Biochemist: The target is coenzyme PQQ synthesis protein D (PqqD) from Candidatus Daviesbacteria: MKYKINKGFITQKIGGKVTIFAGEESTLFTLNDTGAYIFQGIKLGWDKEKIISKLISIYDITEADAKKDLKLFIETLLEKNILAVK

The starting minibinder is: SNEEKAKIYIKKTEKLVKAVKNGAKASPQTKERFYEILEEYEESGIKDKEILKKIKELKEDIFLLIMEHFELPKIIIDAAPKSLEAALKDLANQ

Backbone model:
């Protein structure tokens, strides 16, 4: 499963973090370094399985924890309409 | 050409960014103008490396000005796992 960033959300990497400007809502979103890494993977076209693999490798966590962590983060971005399913 | 239009637009953008940096009042119209500029850059399709470098620099300047000069709602979305520094801070708060 792949995700895309919805139109109207303009992103910039600043100091290892990602800031997202939602122009129509006049709102800023800030992602931590883990969220920025996941978000950059999504921008590069990584599917869910590749993102999970990277989280396991980088953070030395279980597959179950990586799936749970990714699910919670993605659900938040979907709820904010920053992401959509591709 | 798109490149010629981009150079003119970049020049106008640089003037606006410099004016706001030098204390020009950041009005709601200024925010809307910055948003329009950012959208135009996202959709430009420009491939010239020098123009793209200039766009990247201007985009960063515009983001910092938006963050500094407008009191927009800021929403933090953190993913787990947290960095090591964040984990140590979490333990200290217990």
């Amino acid at each position: 499963m792949k995700y895309k960033i919805n139109k109207g959300f303009i992103t910039q990497k600043i100091g290892g973090k990602v800031t997202i400007f939602a122009g129509e809502e006049s709102t800023l979103f800030t992602l931590n370094d883990t969220g920025a890494y996941i978000f950059q993977g999504i921008k590069l076209g990584w599917d869910k399985e590749k993102i999970i693999s990277k989280l396991i490798s980088i953070y030395d966590i279980t597959e179950a924890d990586a799936k749970k962590d990714l699910k919670l983060f993605i659900e938040t971005l979907l709820e904010k309409n920053i992401l959509a399913v591709k | 050409s798109n490149e010629e239009k981009a150079k003119i637009y970049i020049k106008k953008t640089e003037k606006l960014v410099k004016a706001v940096k030098n204390g020009a009042k950041a009005s709601p119209q200024t925010k809307e103008r910055f948003y329009e500029i950012l959208e135009e850059y996202e959709e430009s399709g420009i491939k010239d490396k020098e123009i793209l470098k200039k766009i990247k620099e201007l985009k960063e300047d515009i983001f910092l000005l938006i963050m500094e000069h407008f009191e927009l709602p800021k929403i933090i979305i953190d993913a787990a796992p947290k960095s090591l520094e964040a984990a140590l801070k979490d333990l200290a708060n217990q």

Structural biologist: Every structure and outcome here is a computational prediction, not a measurement.

Biochemist: I only want swaps that improve binding. Does changing the binder's glutamate 32 to glutamine qualify?

Structural biologist: It doesn't; predicted binding is flat. Neither side chain makes a lasting contact with the target from this spot in helix 2, so the starting design remains our reference.

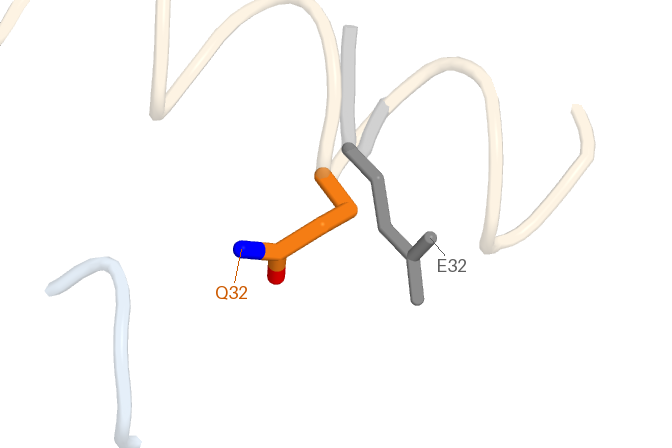
Glutamate 32 to glutamine, with the old side chain gray and the new one orange; target residues, blue in close-ups, are too distant to appear here. In every panel, a dashed line is a polar contact in that particular model; a bond that most other predictions lack is treated as absent in the text.

Biochemist: Does glutamate 39 to valine leave affinity intact?

Structural biologist: No, predicted affinity drops sharply. Glu39, in helix 2, only grazes the target's Gly8 and Ile10, yet the variant cannot be placed reliably on the target. Such light contacts don't explain the loss, though valine's low preference for helices may contribute.

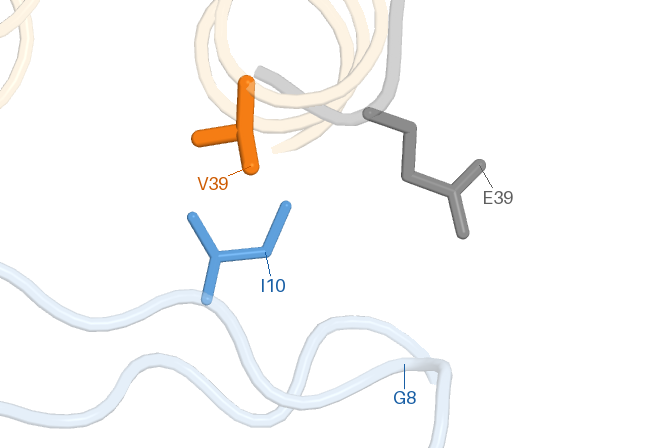
Glutamate 39 to valine, overlaid on the reference pose beside target Gly8 and Ile10.

Biochemist: Does alanine 80 to valine make the binder less effective?

Structural biologist: Yes, it is predicted to be less effective. The binder's Ala80 sits in a loop against target Asp69. Valine only brushes Asp69 and Asn32, and binder Pro81 loses its backbone hydrogen bond to target Thr34. The branched side chain may keep the loop from settling closely.

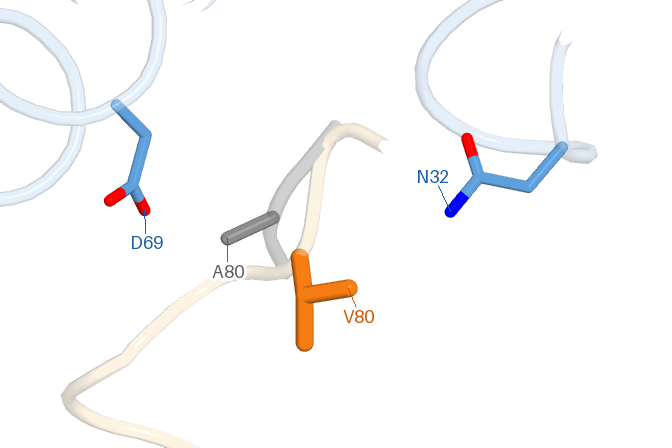
Alanine 80 to valine, with target Asn32 and Asp69.

Biochemist: Suppose I claim that methionine 67 to tryptophan beats the reference. Do you agree?

Structural biologist: I disagree; it is expected to bind far worse. Met67, in helix 3, lightly contacts target Ile14, Thr19 and Leu28. With tryptophan, no dependable binding arrangement emerges, perhaps because the rigid rings cannot fit where a flexible chain does.

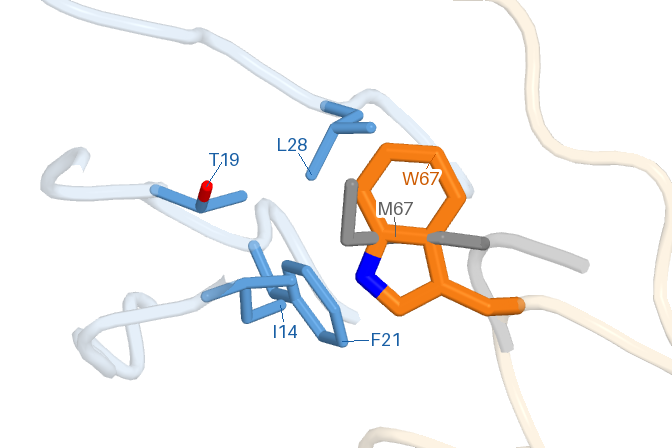
Methionine 67 to tryptophan, with target Ile14, Thr19, Phe21 and Leu28.

Biochemist: Does lysine 31 to leucine qualify as an improvement?

Structural biologist: It qualifies; predicted binding rises greatly, and this becomes the reference. Lys31, in helix 2, hydrogen-bonds to target Ser26, whereas leucine has no persistent target contact. Instead, binder Gln29 now hydrogen-bonds to Ser26 and the backbone of target Gly23, and binder Pro28 rests on target Phe21. Meanwhile, binder Tyr35 leaves Phe21 and Gly23, and binder Leu38 leaves target Ile10. The benefit seems indirect, with leucine letting the helix settle differently.

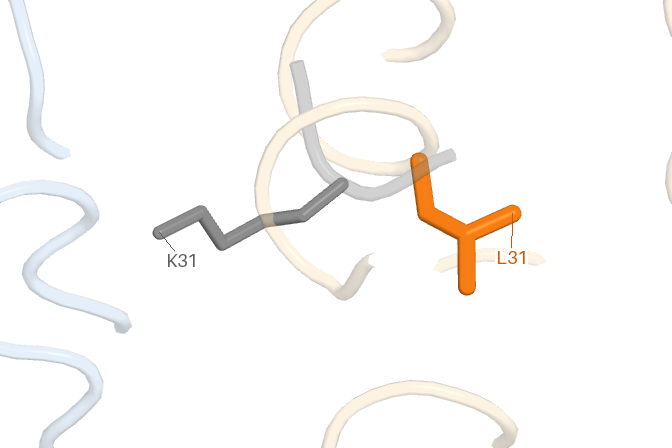
Lysine 31 to leucine, with the old binder overlaid on the new pose and no target residue near enough to draw.

Biochemist: Is affinity preserved with isoleucine 76 to proline?

Structural biologist: Predicted affinity actually increases, so Pro76 joins Leu31 in the reference. Both side chains just skim target Thr30 from the binder's strand, and binder Ile77 loses a backbone hydrogen bond with target Asn32. The contacts don't account for the gain. Proline might restrict the backbone to a shape that suits the target.

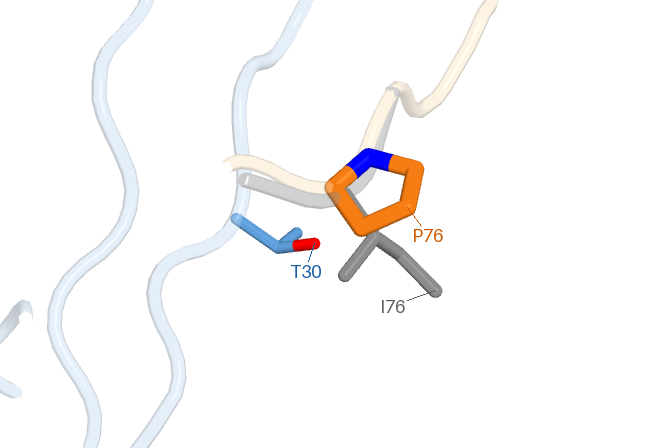
Isoleucine 76 to proline, with target Thr30.

Biochemist: Does leucine 64 to methionine weaken the binder?

Structural biologist: No, it is modelled as about equally effective. Either side chain reaches from helix 3 to target Ile14, apparently offering a similar hydrophobic surface. The reference keeps leucine.

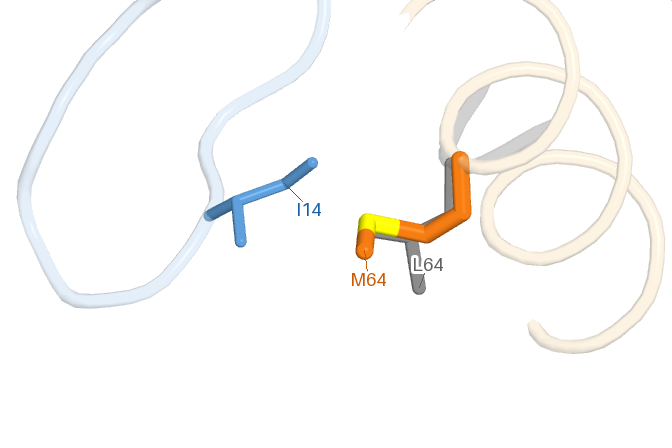
Leucine 64 to methionine, with target Ile14.

Biochemist: My claim for this trial is that phenylalanine 63 to glutamine binds better than the reference. Agree or disagree?

Structural biologist: Disagree; predicted binding is far worse. From helix 3, Phe63 lies across the target's strand residues Ile10, Thr11, Gln12, Thr19, Ile20 and Phe21. With glutamine, the binder's placement becomes uncertain. A smaller, polar side chain probably cannot cover that patch as the ring does.

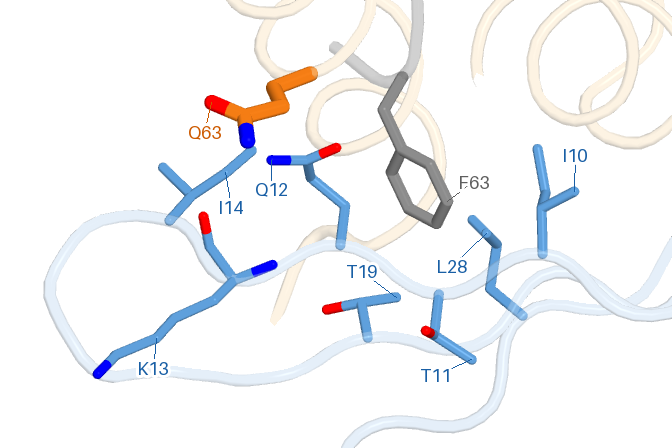
Phenylalanine 63 to glutamine, overlaid on the reference pose, with target residues including Ile10, Thr11, Gln12 and Thr19.

Biochemist: If only gains count, does proline 73 to threonine make the cut?

Structural biologist: It doesn't; computed binding is about level, so proline stays. Both loop residues form a backbone hydrogen bond with target Leu28, which may be why either serves. Threonine adds contact with target Thr27, and binder Gln29 settles against target Gly23. However, binder Glu85 approaches target Asp33, and those like charges could offset the additions.

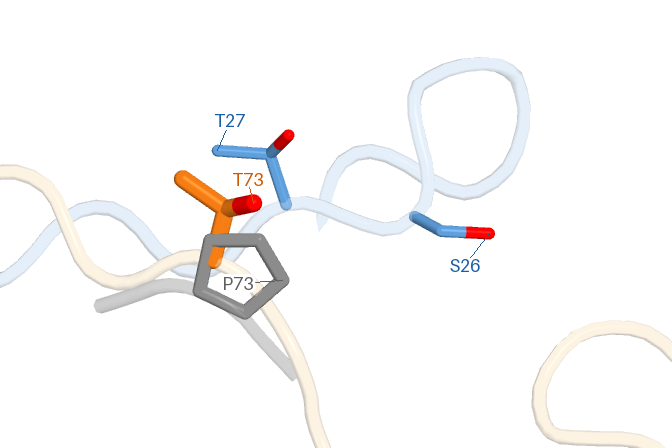
Proline 73 to threonine, with target Ser26 and Thr27.

Biochemist: Does glutamate 32 to alanine leave affinity intact?

Structural biologist: Yes, predicted affinity is intact, and the reference stands. Unlike in the starting design, binder Glu32 now lies against target Ile10 and Phe21. Alanine keeps both contacts, suggesting that the charge is dispensable. Binder Gln29 also gains contact with target Gly23, and binder Leu84 with target Tyr59, without evident benefit.

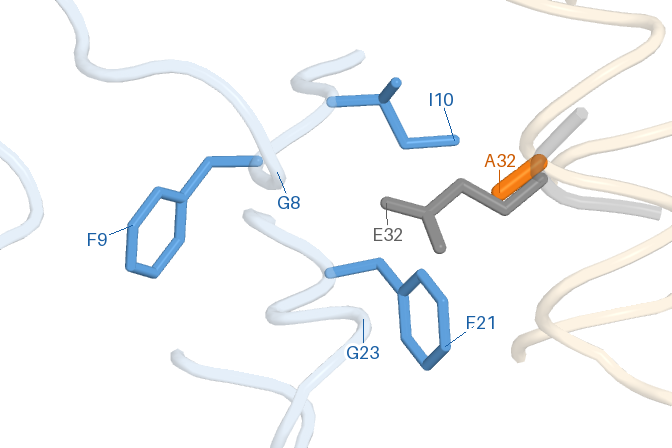
Glutamate 32 to alanine, with target Gly8, Phe9, Ile10, Phe21 and Gly23.

Biochemist: Is the binder less effective after swapping isoleucine 75 to phenylalanine?

Structural biologist: Yes, far less effective in the prediction. Ile75 belongs to the binder's strand, pairing its backbone with target Leu28 and Thr30 while its side chain nestles against target Thr27 and Phe29. The variant finds no convincing position on the target. Isoleucine favors strands, and a bulkier ring may disturb this close pairing.

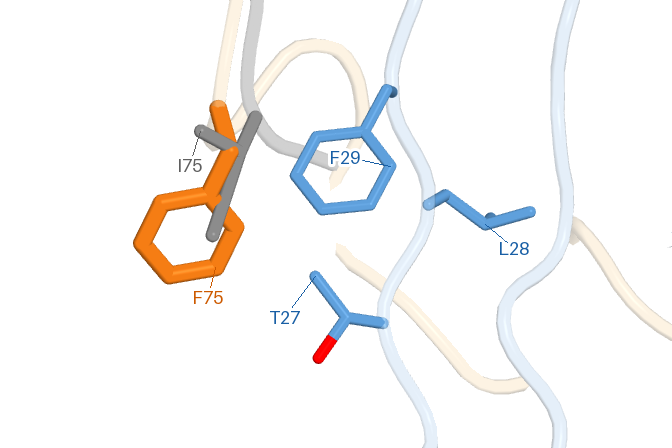
Isoleucine 75 to phenylalanine, with target Thr27, Leu28 and Phe29.

Biochemist: Would you agree that leucine 72 to aspartate gives a better binder than the reference?

Structural biologist: I wouldn't; it is predicted to bind far worse. The loop residue Leu72 tucks against target Phe21, Ser26 and Leu28, and aspartate holds none of those contacts. Binder Phe70 takes over the patch, but binder Pro73 loses its backbone hydrogen bond with Leu28. This largely hydrophobic surface probably disfavors a buried charge.

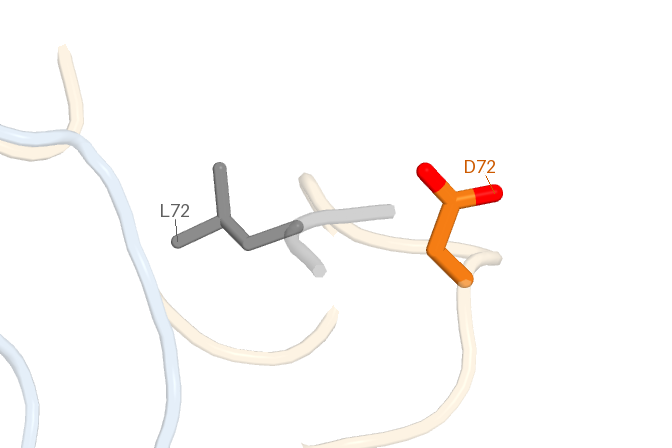
Leucine 72 to aspartate, with the old binder overlaid on the new pose and no target residue close enough to show.

Biochemist: Does glutamate 32 to lysine earn a place by improving binding?

Structural biologist: It doesn't; predicted binding is essentially unchanged. Lysine keeps glutamate's contacts with target Ile10 and Phe21 and also reaches target Gly8, Phe9 and Gly23. Neither the wider reach nor the reversed charge seems to matter, which fits the tolerance of glutamine and alanine here.

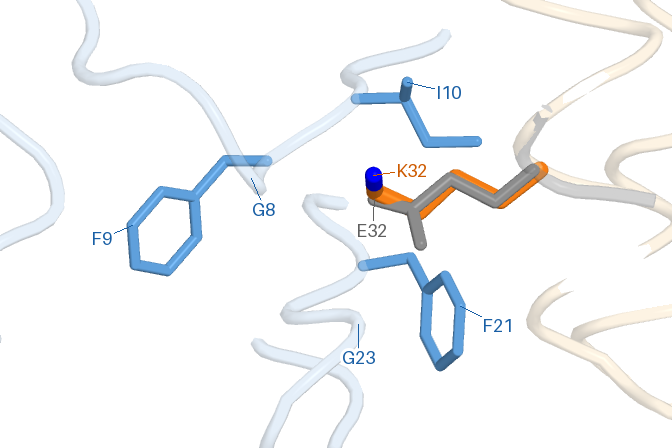
Glutamate 32 to lysine, with target Gly8, Phe9, Ile10, Phe21 and Gly23.

Biochemist: Does affinity hold with phenylalanine 63 to lysine?

Structural biologist: No, computed affinity falls steeply. The binder gives up the ring that spans target Ile10 to Gln12 and Thr19 to Phe21, and no longer docks in a trustworthy way. Like glutamine, lysine lacks the broad nonpolar face that this patch appears to need.

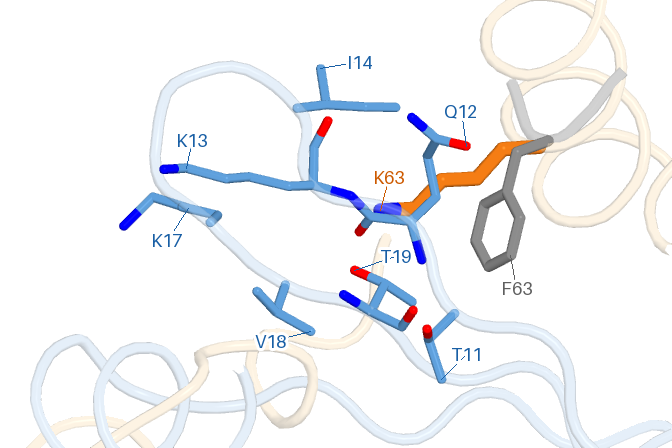
Phenylalanine 63 to lysine, overlaid on the reference pose, with target residues including Thr11, Gln12, Ile14 and Thr19.

Biochemist: Does isoleucine 77 to asparagine render the binder less effective?

Structural biologist: Yes, it is predicted to be much less effective. From the binder's strand, Ile77 fits among target Phe29, Leu31, Phe73, Thr76, Leu77 and Lys80, and pairs its backbone with target Thr30. Asparagine makes no stable contact, and the binder shifts. Its Leu84 meets target Phe73, but its Tyr35, Leu64 and Ile75 lose their packing against target Gln12, Ile14 and Thr27, respectively. A polar amide likely cannot anchor in this mostly hydrophobic pocket.

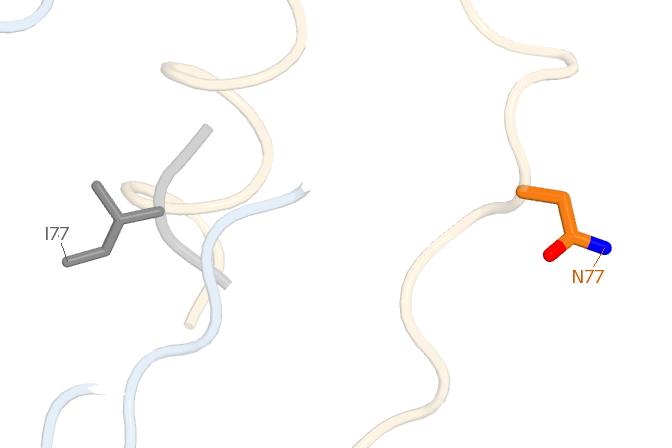
Isoleucine 77 to asparagine, with the old binder overlaid on the new pose and no target residue within drawing range.

Biochemist: Say I claim that glutamate 60 to phenylalanine outdoes the reference. Agree or disagree?

Structural biologist: Disagree; predicted binding is about equal, so glutamate stays. Glu60, in helix 3, only brushes target Gln12 and Ile14, while phenylalanine rests against Gln12. Binder Tyr35 loses its packing there, and binder Met67 replaces Leu64 against target Ile14. The swap seems merely to trade contacts.

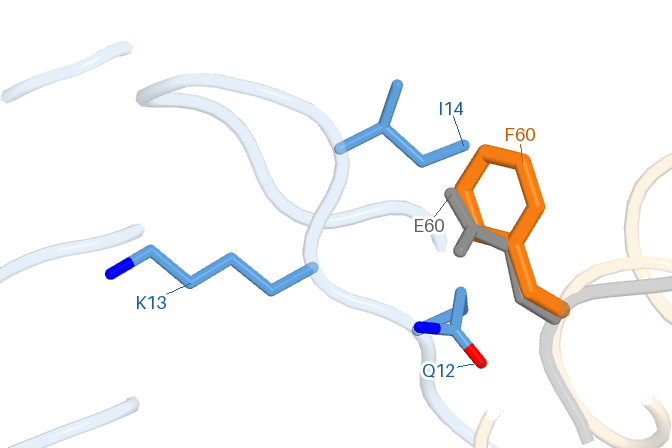
Glutamate 60 to phenylalanine, with target Gln12, Lys13 and Ile14.

Biochemist: Which design comes out best overall?

Structural biologist: The one carrying lysine 31 to leucine and isoleucine 76 to proline. It is predicted to bind far better than the start, with a confidently modelled interface: SNEEKAKIYIKKTEKLVKAVKNGAKASPQTLERFYEILEEYEESGIKDKEILKKIKELKEDIFLLIMEHFELPKIPIDAAPKSLEAALKDLANQ

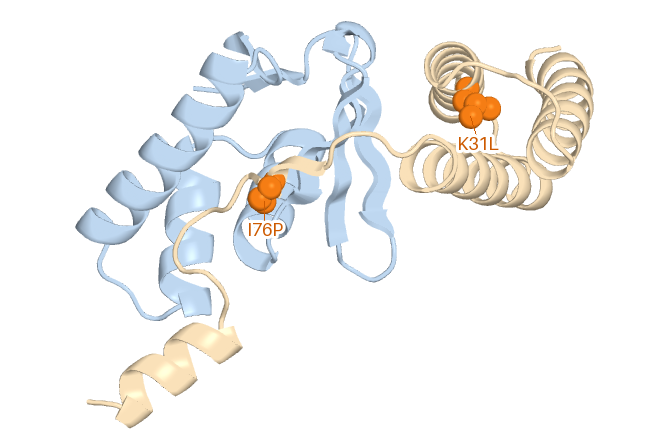
The final complex, with the target pale blue, the binder pale orange and the binder's Leu31 and Pro76 side chains as orange spheres.

Biochemist: So what does this target want from a binder?

Structural biologist: The predictions favor a binder strand paired with the backbone of target Leu28 and Thr30, supported by well-fitting hydrophobic side chains. On the binder, that means an aromatic ring at 63 over the target's strands, leucine at 72 beside target Phe21 and Leu28, isoleucine at 75 along the paired strand, and isoleucine at 77 in the pocket around target Phe29 and Phe73. They also favor leucine at 31 and proline at 76, which probably help by shaping how the binder sits.

Binder position 32 tolerates varied side chains, and the swaps at 60, 64 and 73 make little difference. The predictions argue against polar or charged replacements at 63, 72 and 77, extra bulk at 67, 75 and 80, and valine at helical position 39.